# Designing a minibinder against a DUF306 domain-containing protein

This site on the DUF306 domain-containing protein from Arenimonas sp. SCN 70-307 posed a problem of grip. Its strands were rich in glycine, alanine and threonine, which offer little side chain to hold, and were interspersed with glutamines and charged residues that need polar partners or water. Everything said here about structure and binding comes from computation, with nothing measured.

Target sequence: MEPEAAESADGNAGAGAADAPAWQGVTWQIIEAGGAAVPEGSPASIEFNIEGQVTGNSGCNRFTGGYVAEGDGLTFQPIAGTRMMCPPEAMAVETAVFAVLQGQARVSVDADGRLVVEGAGGTLVAVPAN

Starting binder, 73 residues: GIYVQPSAYEYKFYIPKDRPLTLDEAKELFFFAYKYFYPEYSSKEVKELIENYEHSKKEEGDNIVWIFRLINQ

Here is the predicted structure of the unmutated complex.
């Protein structure tokens, strides 16, 4: 008896094959990082493109790197940013943002249309930017 | 965190020593950084362009610095 039903049973490896995830290709304005609110005028933002690149602004510096998505799981590859000095409040936002963008995370779009990224370093919440 | 310092002939990536990168990870970071700085190039074009760079690394303070330098012709 062949276990033919098991070849795809390992989960979400096929996510994004035919349909892009709702969060991909959207520019997101970050409104919370690490439990701290991000000021409404902050440039903090994030985008995940279809080529496996994540880009954005930490609240201070622009950043880029790679990511891999499998279902609702994200694996962040190393992310590099520019090195501007900003006021302490913006540097605190940057620290919180980069803490989330490491290693394994879960990604979803909640009922209010918000991006939620939950990683070991904290949670990032964002809304669609125009 | 990791930061990048581009110039006309080299890209430096400053990586904290407590979370070092493998060569493959550093090359992938360079690829995505290059695409970021040259967004009009396709992935194929960037793959070809970065072949003109050689790599090295060194320690600087609390960082390992990966250096991708344009090969002199």
């Amino acid at each position: 008896m062949e276990p033919e039903a098991a070849e795809s049973a390992d989960g979400n490896a096929g996510a994004g094959a035919a349909d892009a995830p709702a969060w991909q290709g959207v520019t997101w304005q970050i409104i919370e990082a690490g439990g701290a609110a991000v000021p409404e005028g902050s440039p903090a933002s994030i985008e995940f493109n279809i080529e496996g690149q994540v880009t954005g602004n930490s609240g201070c510096n622009r950043f880029t790197g790679g990511y891999v998505a499998e279902g609702d799981g994200l694996t962040f590859q190393p992310i590099a940013g520019t090195r501007m000095m900003c006021p302490p409040e913006a540097m605190a936002v940057e620290t919180a943002v980069f803490a989330v963008l490491q290693g394994q995370a879960r990604v979803s779009v909640d009922a209010d249309g918000r991006l939620v990224v939950e990683g070991a370093g904290g949670t990032l919440v964002a809304v669609p930017a125009n | 965190g990791i930061y990048v310092q581009p110039s006309a002939y080299e890209y430096k990536f400053y990586i904290p020593k407590d979370r070092p990168l493998t060569l493959d990870e550093a090359k992938e970071l360079f690829f995505f950084a290059y695409k970021y700085f040259y967004p009009e190039y396709s992935s194929k074009e960037v793959k070809e362009l970065i072949e003109n760079y050689e790599h090295s690394k060194k320690e600087e303070g609390d960082n390992i610095v990966w250096i991708f330098r344009l090969i002199n012709q």

In the starting model, the binder's Ile2 and Val4, on its first strand, formed backbone hydrogen bonds with target Gly81 and joined Phe13 around target Ala80. The first helix laid Leu29, Phe32 and Tyr36 across the target's strands, while Lys35 and Ser43 met target Glu51.

## Y36L

Replacing Tyr36 with leucine in the first helix gave a better predicted binder than the start. The tyrosine had rested against target Thr55, Arg62 and Thr64 and hydrogen-bonded to Arg62. Leucine kept the packing with Arg62 and Thr64. Binder Lys35 gained a hydrogen bond to target Gln53 and Phe37 reached target Thr82, while Leu29 and Phe32 lost target Pro78 and Gly52, respectively. The smaller side chain may have let the helix settle differently. This candidate became the running best.

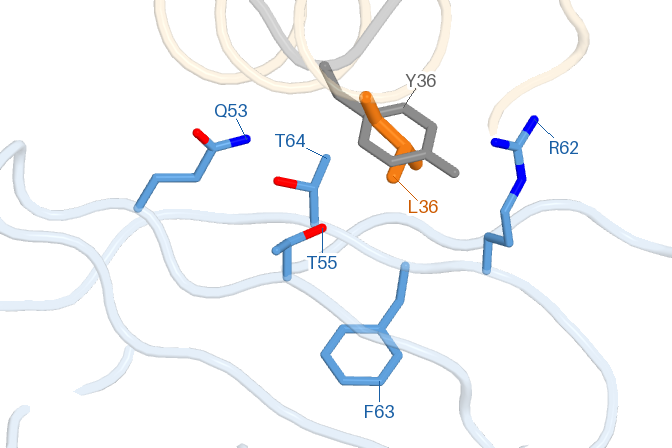
Y36L beside target Arg62 and Thr64, with the old side chain gray, the new one orange and target residues blue. Throughout, dashed lines are the polar contacts of just the one model drawn; the text goes by what most predictions agree on, which may be fewer bonds.

## F13T

Threonine at position 13, in the second strand, scored far below the running best. Phe13 had leaned on target Ala80, and without it no reliable complex emerged. A short, polar side chain probably could not cover that methyl group.

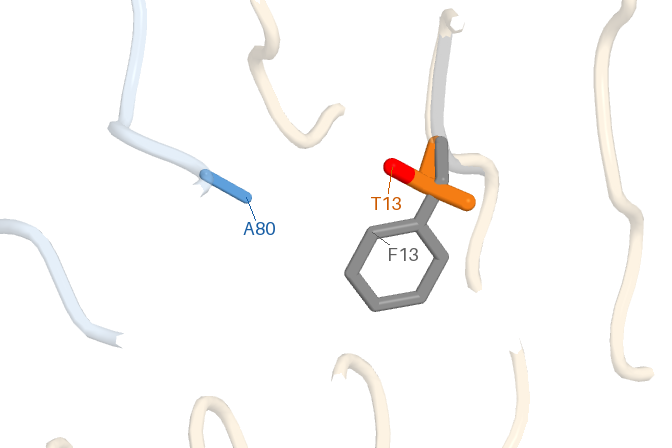
F13T near target Ala80, overlaid on the earlier design's pose.

## F13Y

Tyrosine at the same position also made a much poorer predicted binder, with no dependable placement. It preserved the ring that had met target Ala80, so the added hydroxyl may have been crowded or buried without a partner.

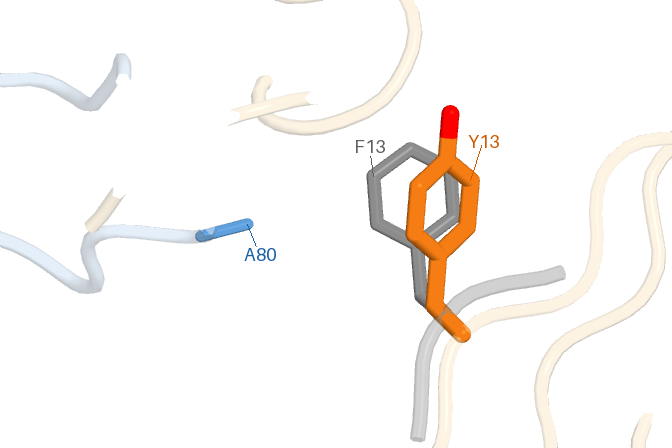
F13Y and target Ala80, with the variant superposed on the earlier pose.

## F13I

The isoleucine candidate scored below the running best. It had no lasting target contact at position 13, and binder Tyr3 lost its hydrogen bond to target Arg83, although Leu29 regained target Pro78. Hydrophobicity alone seemed insufficient without phenylalanine's reach and shape.

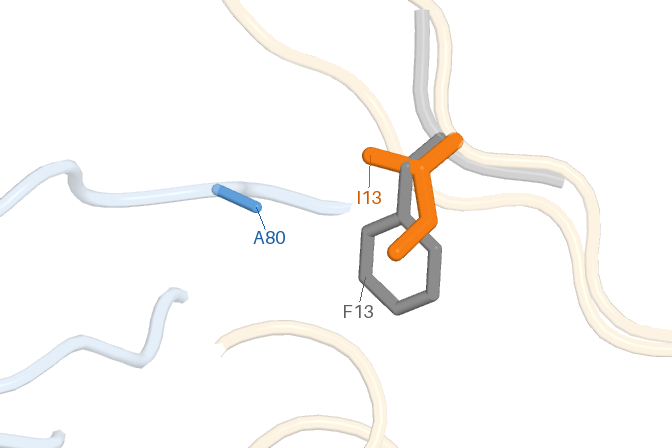
F13I next to target Ala80.

## Y3T

Changing Tyr3 to threonine in the first strand put the score far below the running best. The tyrosine had both hydrogen-bonded to target Arg83 and lain against it. Threonine suits strands but offers an arginine much less surface, which may explain why the binding arrangement became uncertain.

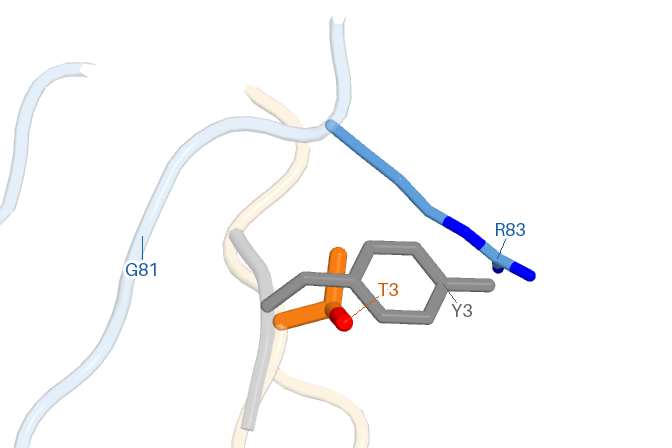
Y3T with target Gly81 and Arg83.

## A33G

Glycine in place of Ala33 produced a far poorer predicted binder that could not be positioned with confidence. The alanine had only grazed target Thr64, so that contact hardly explained the drop. Glycine may instead have destabilized the first helix.

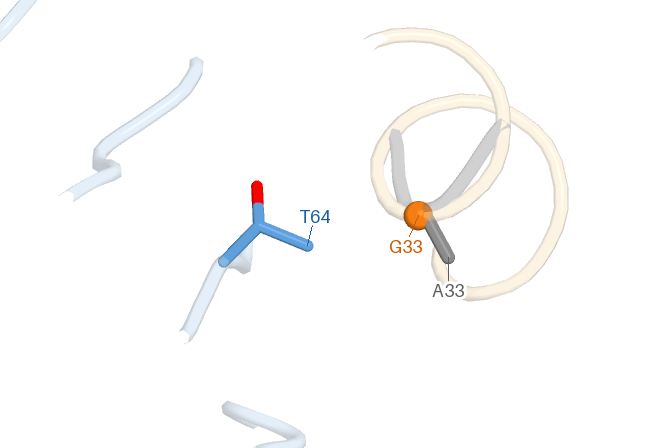
A33G near target Thr64, shown in the earlier design's pose.

## V4Q

With glutamine at position 4, the candidate scored well below the running best and had no trustworthy docking. Val4 had touched target Ala80 while its backbone paired with target Gly81. Glutamine could in principle make the same backbone bond, but is more polar and less inclined to form a strand.

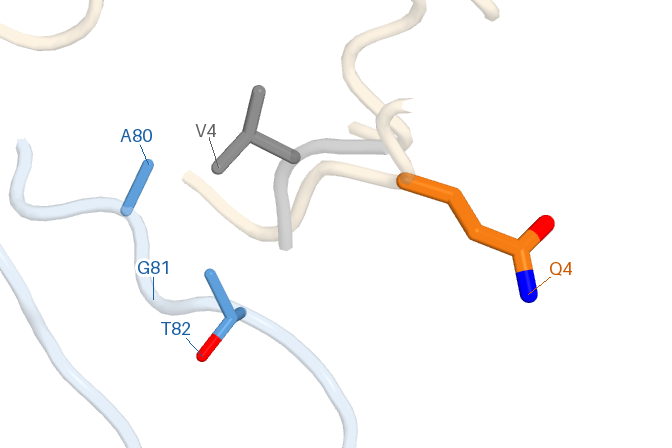
V4Q, placed on the earlier pose, beside target Ala80, Gly81 and Thr82.

## F32T

Exchanging Phe32 for threonine in the first helix made a much poorer predicted binder. Phe32 had covered target Gln53, Thr64, Gly65 and Gly66, with a backbone hydrogen bond to Gln53. Glycines leave a flat surface that suits a ring, and threonine was probably too small to span it. No convincing complex remained.

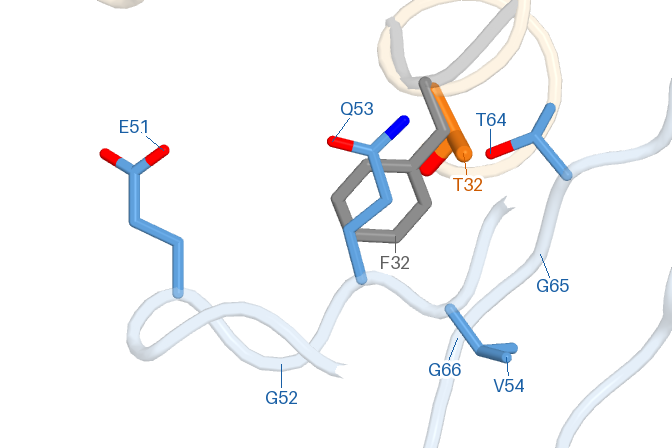
F32T over target Gln53, Gly65 and Gly66, superposed on the earlier pose.

## F32K

Lysine there likewise scored far below the running best, leaving the binder's placement unresolved. It restored length, but a flexible, charged chain was presumably a poor substitute for a flat ring over the target's glycines.

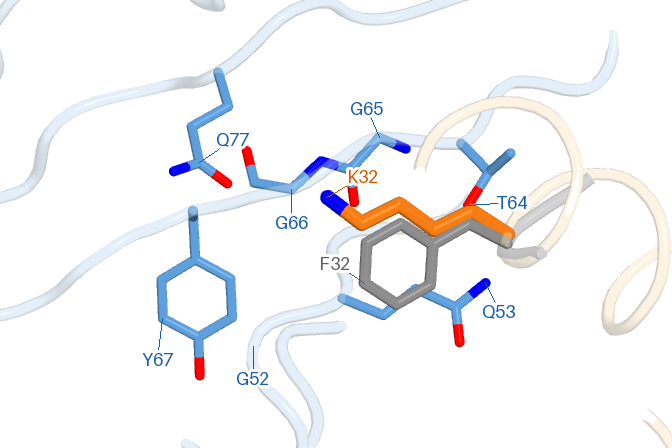
F32K overlaid on the earlier pose, near target Gln53, Gly65 and Gly66.

## Q5E

Glutamate in place of Gln5, in the first strand, scored above the running best. Neither residue held a consistent target contact. Attraction to nearby target Arg83 was conceivable, but the contacts did not account for the gain. The change was carried forward with Y36L.

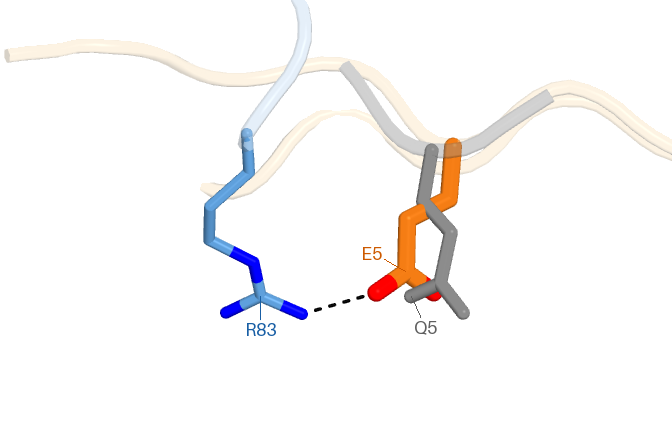
Q5E in the vicinity of target Arg83.

## L21M+L29M

Two leucine-to-methionine changes together yielded a far poorer predicted binder with no credible bound arrangement. Leu21, in a loop, had contacted target Pro78, and Leu29, in the first helix, target Ala80. Flexible methionines may have fitted these small nonpolar residues less snugly, though neither change could be blamed individually.

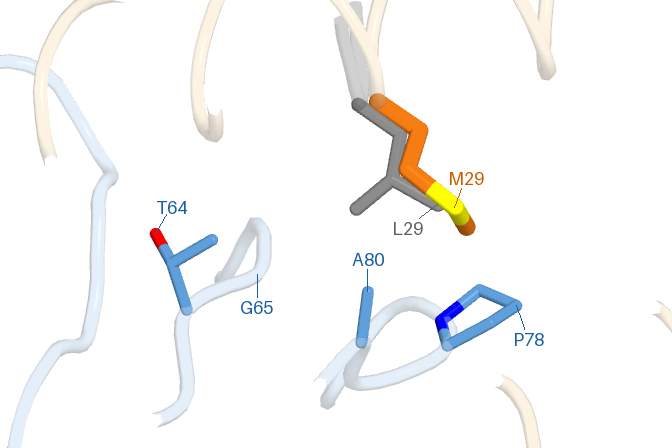
L29M, one of the pair, among target Thr64, Gly65, Pro78 and Ala80.

## Y3T+L36F

Combining threonine at position 3 with phenylalanine at position 36 scored far below the running best. Here Thr3 retained both the hydrogen bond and the packing with target Arg83. Phe36 added target Thr55 to the Arg62 and Thr64 contacts, but lost Leu36's backbone hydrogen bond to Arg62.

Elsewhere, binder Tyr14, Arg19 and Glu28 picked up target Arg83, Gln102 and Gln77, respectively, while Phe37 left target Thr82. These contacts did not explain so large a drop. Y3T had already fared badly alone, so the effect of L36F remained unclear.

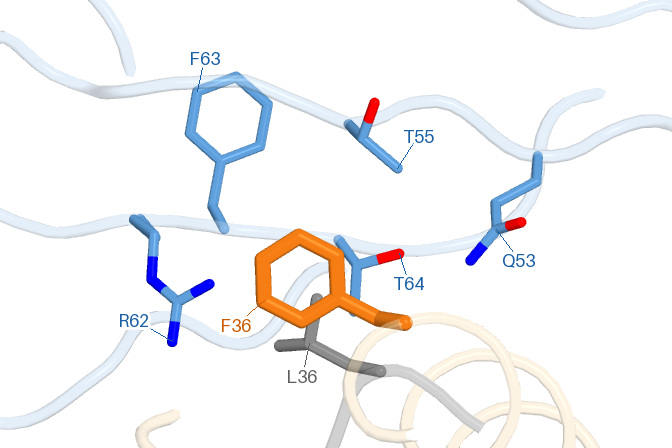
L36F from this pair, beside target Thr55, Arg62 and Thr64.

## A8P

Proline at position 8, in the loop after the first strand, made a better predicted binder. Like the alanine before it, it made no persistent target contact. Its restricted backbone may have steadied the loop. A8P joined Y36L and Q5E in the running best.

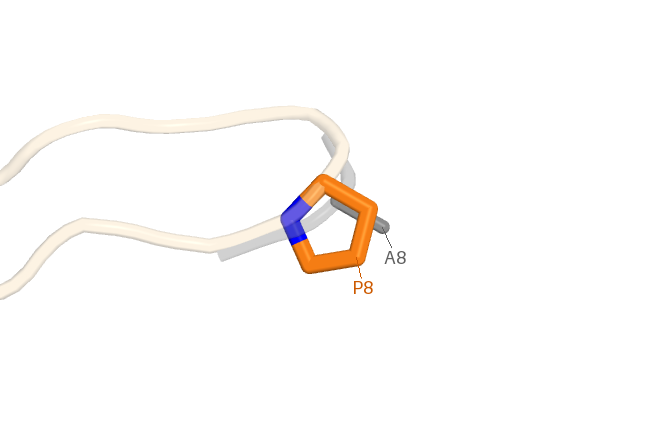
A8P, with no target residue close enough to be drawn.

## L21S

Shortening Leu21 to serine sent the score far below the running best. This loop position lost its hold on target Pro78. Binder Leu29 traded target Ala80 for Pro78, and Phe32 picked up target Thr64. A small polar residue apparently could not replace leucine's nonpolar contact with the proline ring.

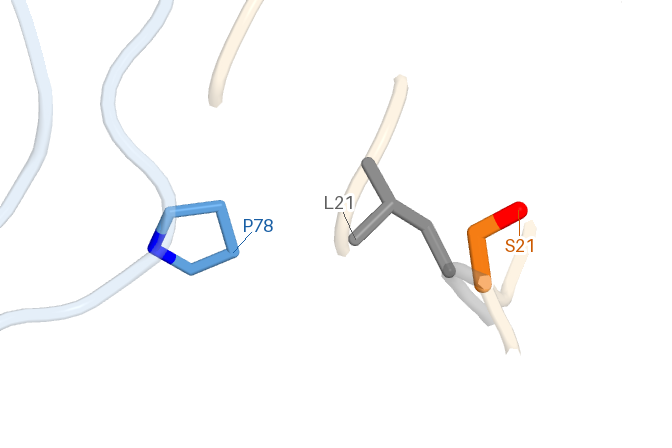
L21S beside target Pro78.

## K35L+L36I

Leucine at position 35 with isoleucine at position 36 was a much poorer predicted binder, and its docking was unreliable. Lys35 had formed a salt bridge with target Glu51 and both hydrogen-bonded to and rested on target Gln53, while Leu36 had covered target Arg62 and Thr64. Losing the charge or adding a beta-branched residue to the helix could each have contributed.

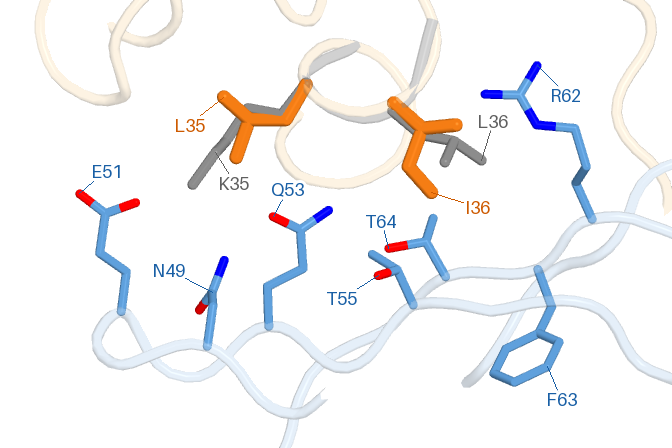
K35L+L36I on the earlier pose, near target Glu51, Gln53, Arg62 and Thr64.

## E28K+K58E

These two charge reversals together scored above the running best. In the first helix, Glu28 had by then only brushed target Gln77, whereas Lys28 hydrogen-bonded to it. Position 58, in the third strand, had no regular target contact before or after. The new bond was a plausible contributor, but neither change was tested alone. Both were kept.

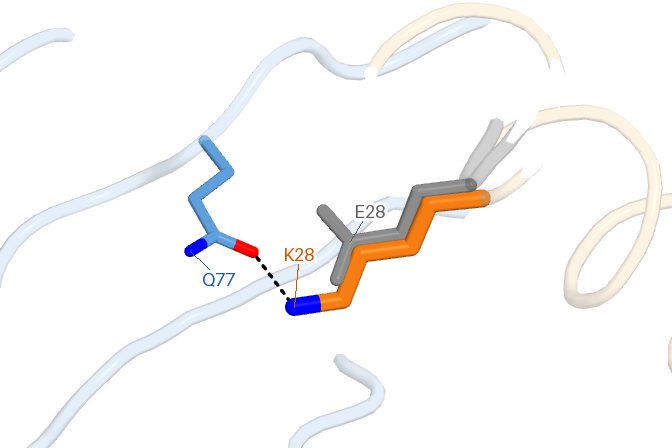
E28K from this pair, with target Gln77.

## Y3K

Lysine at position 3 made a far poorer predicted binder, with no well-defined complex. It removed the tyrosine that had bonded to and lain against target Arg83. As with threonine, the missing ring may have mattered, and lysine also brought a like charge near the arginine.

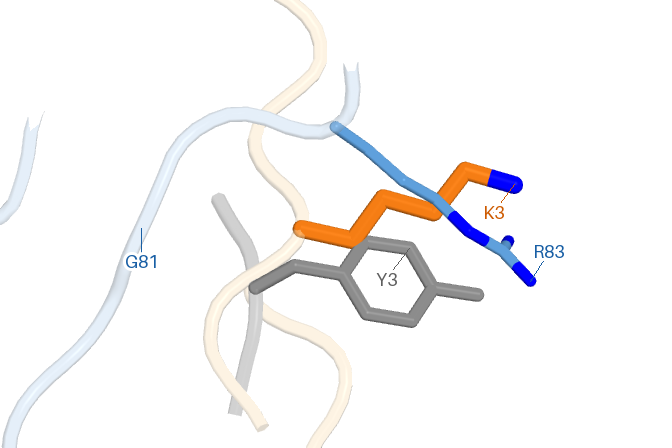
Y3K near target Gly81 and Arg83, overlaid on the earlier pose.

## The resulting design and what the predictions favor

The best design overall carried Q5E+A8P+E28K+Y36L+K58E. It scored far above the start and had a confidently predicted interface.

Final sequence: GIYVEPSPYEYKFYIPKDRPLTLDEAKKLFFFAYKLFYPEYSSKEVKELIENYEHSKEEEGDNIVWIFRLINQ

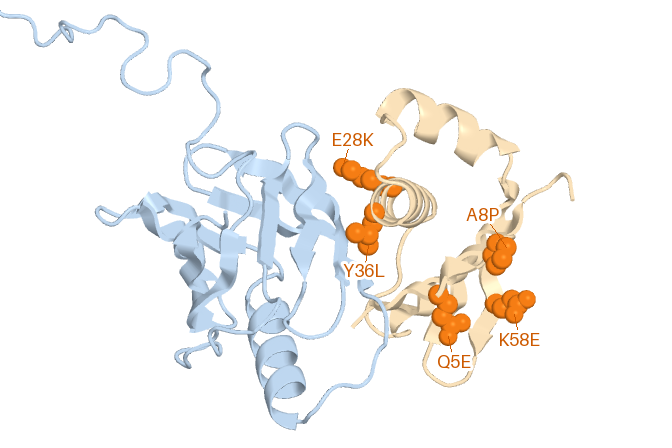
The whole final complex, with the target pale blue, the binder pale orange and side chains that differ from the start as orange spheres.

The predictions favored a binder strand pairing with target Gly81 through Ile2 and Val4, with Tyr3 against target Arg83. Around target Pro78, Ile79 and Ala80, they favored nonpolar side chains of particular shapes: Val4, Phe13, Leu21 and Leu29. On the binder's helix, they favored the flat ring of Phe32 over target Gly65 and Gly66, and leucine over tyrosine at position 36, against target Arg62 and Thr64.

Polar partners completed the modelled interface, with binder Lys35 and Ser43 at target Glu51 and Lys28 at target Gln77. Glu5 and Pro8 helped without steady target contacts. The predictions argued against polar replacements at binder positions 4, 13, 21 and 32, against glycine at 33, and against giving up the ring at 3. Even the conservative changes F13Y, F13I and L21M+L29M were disfavored, suggesting that this target asks for a close fit as well as nonpolar character.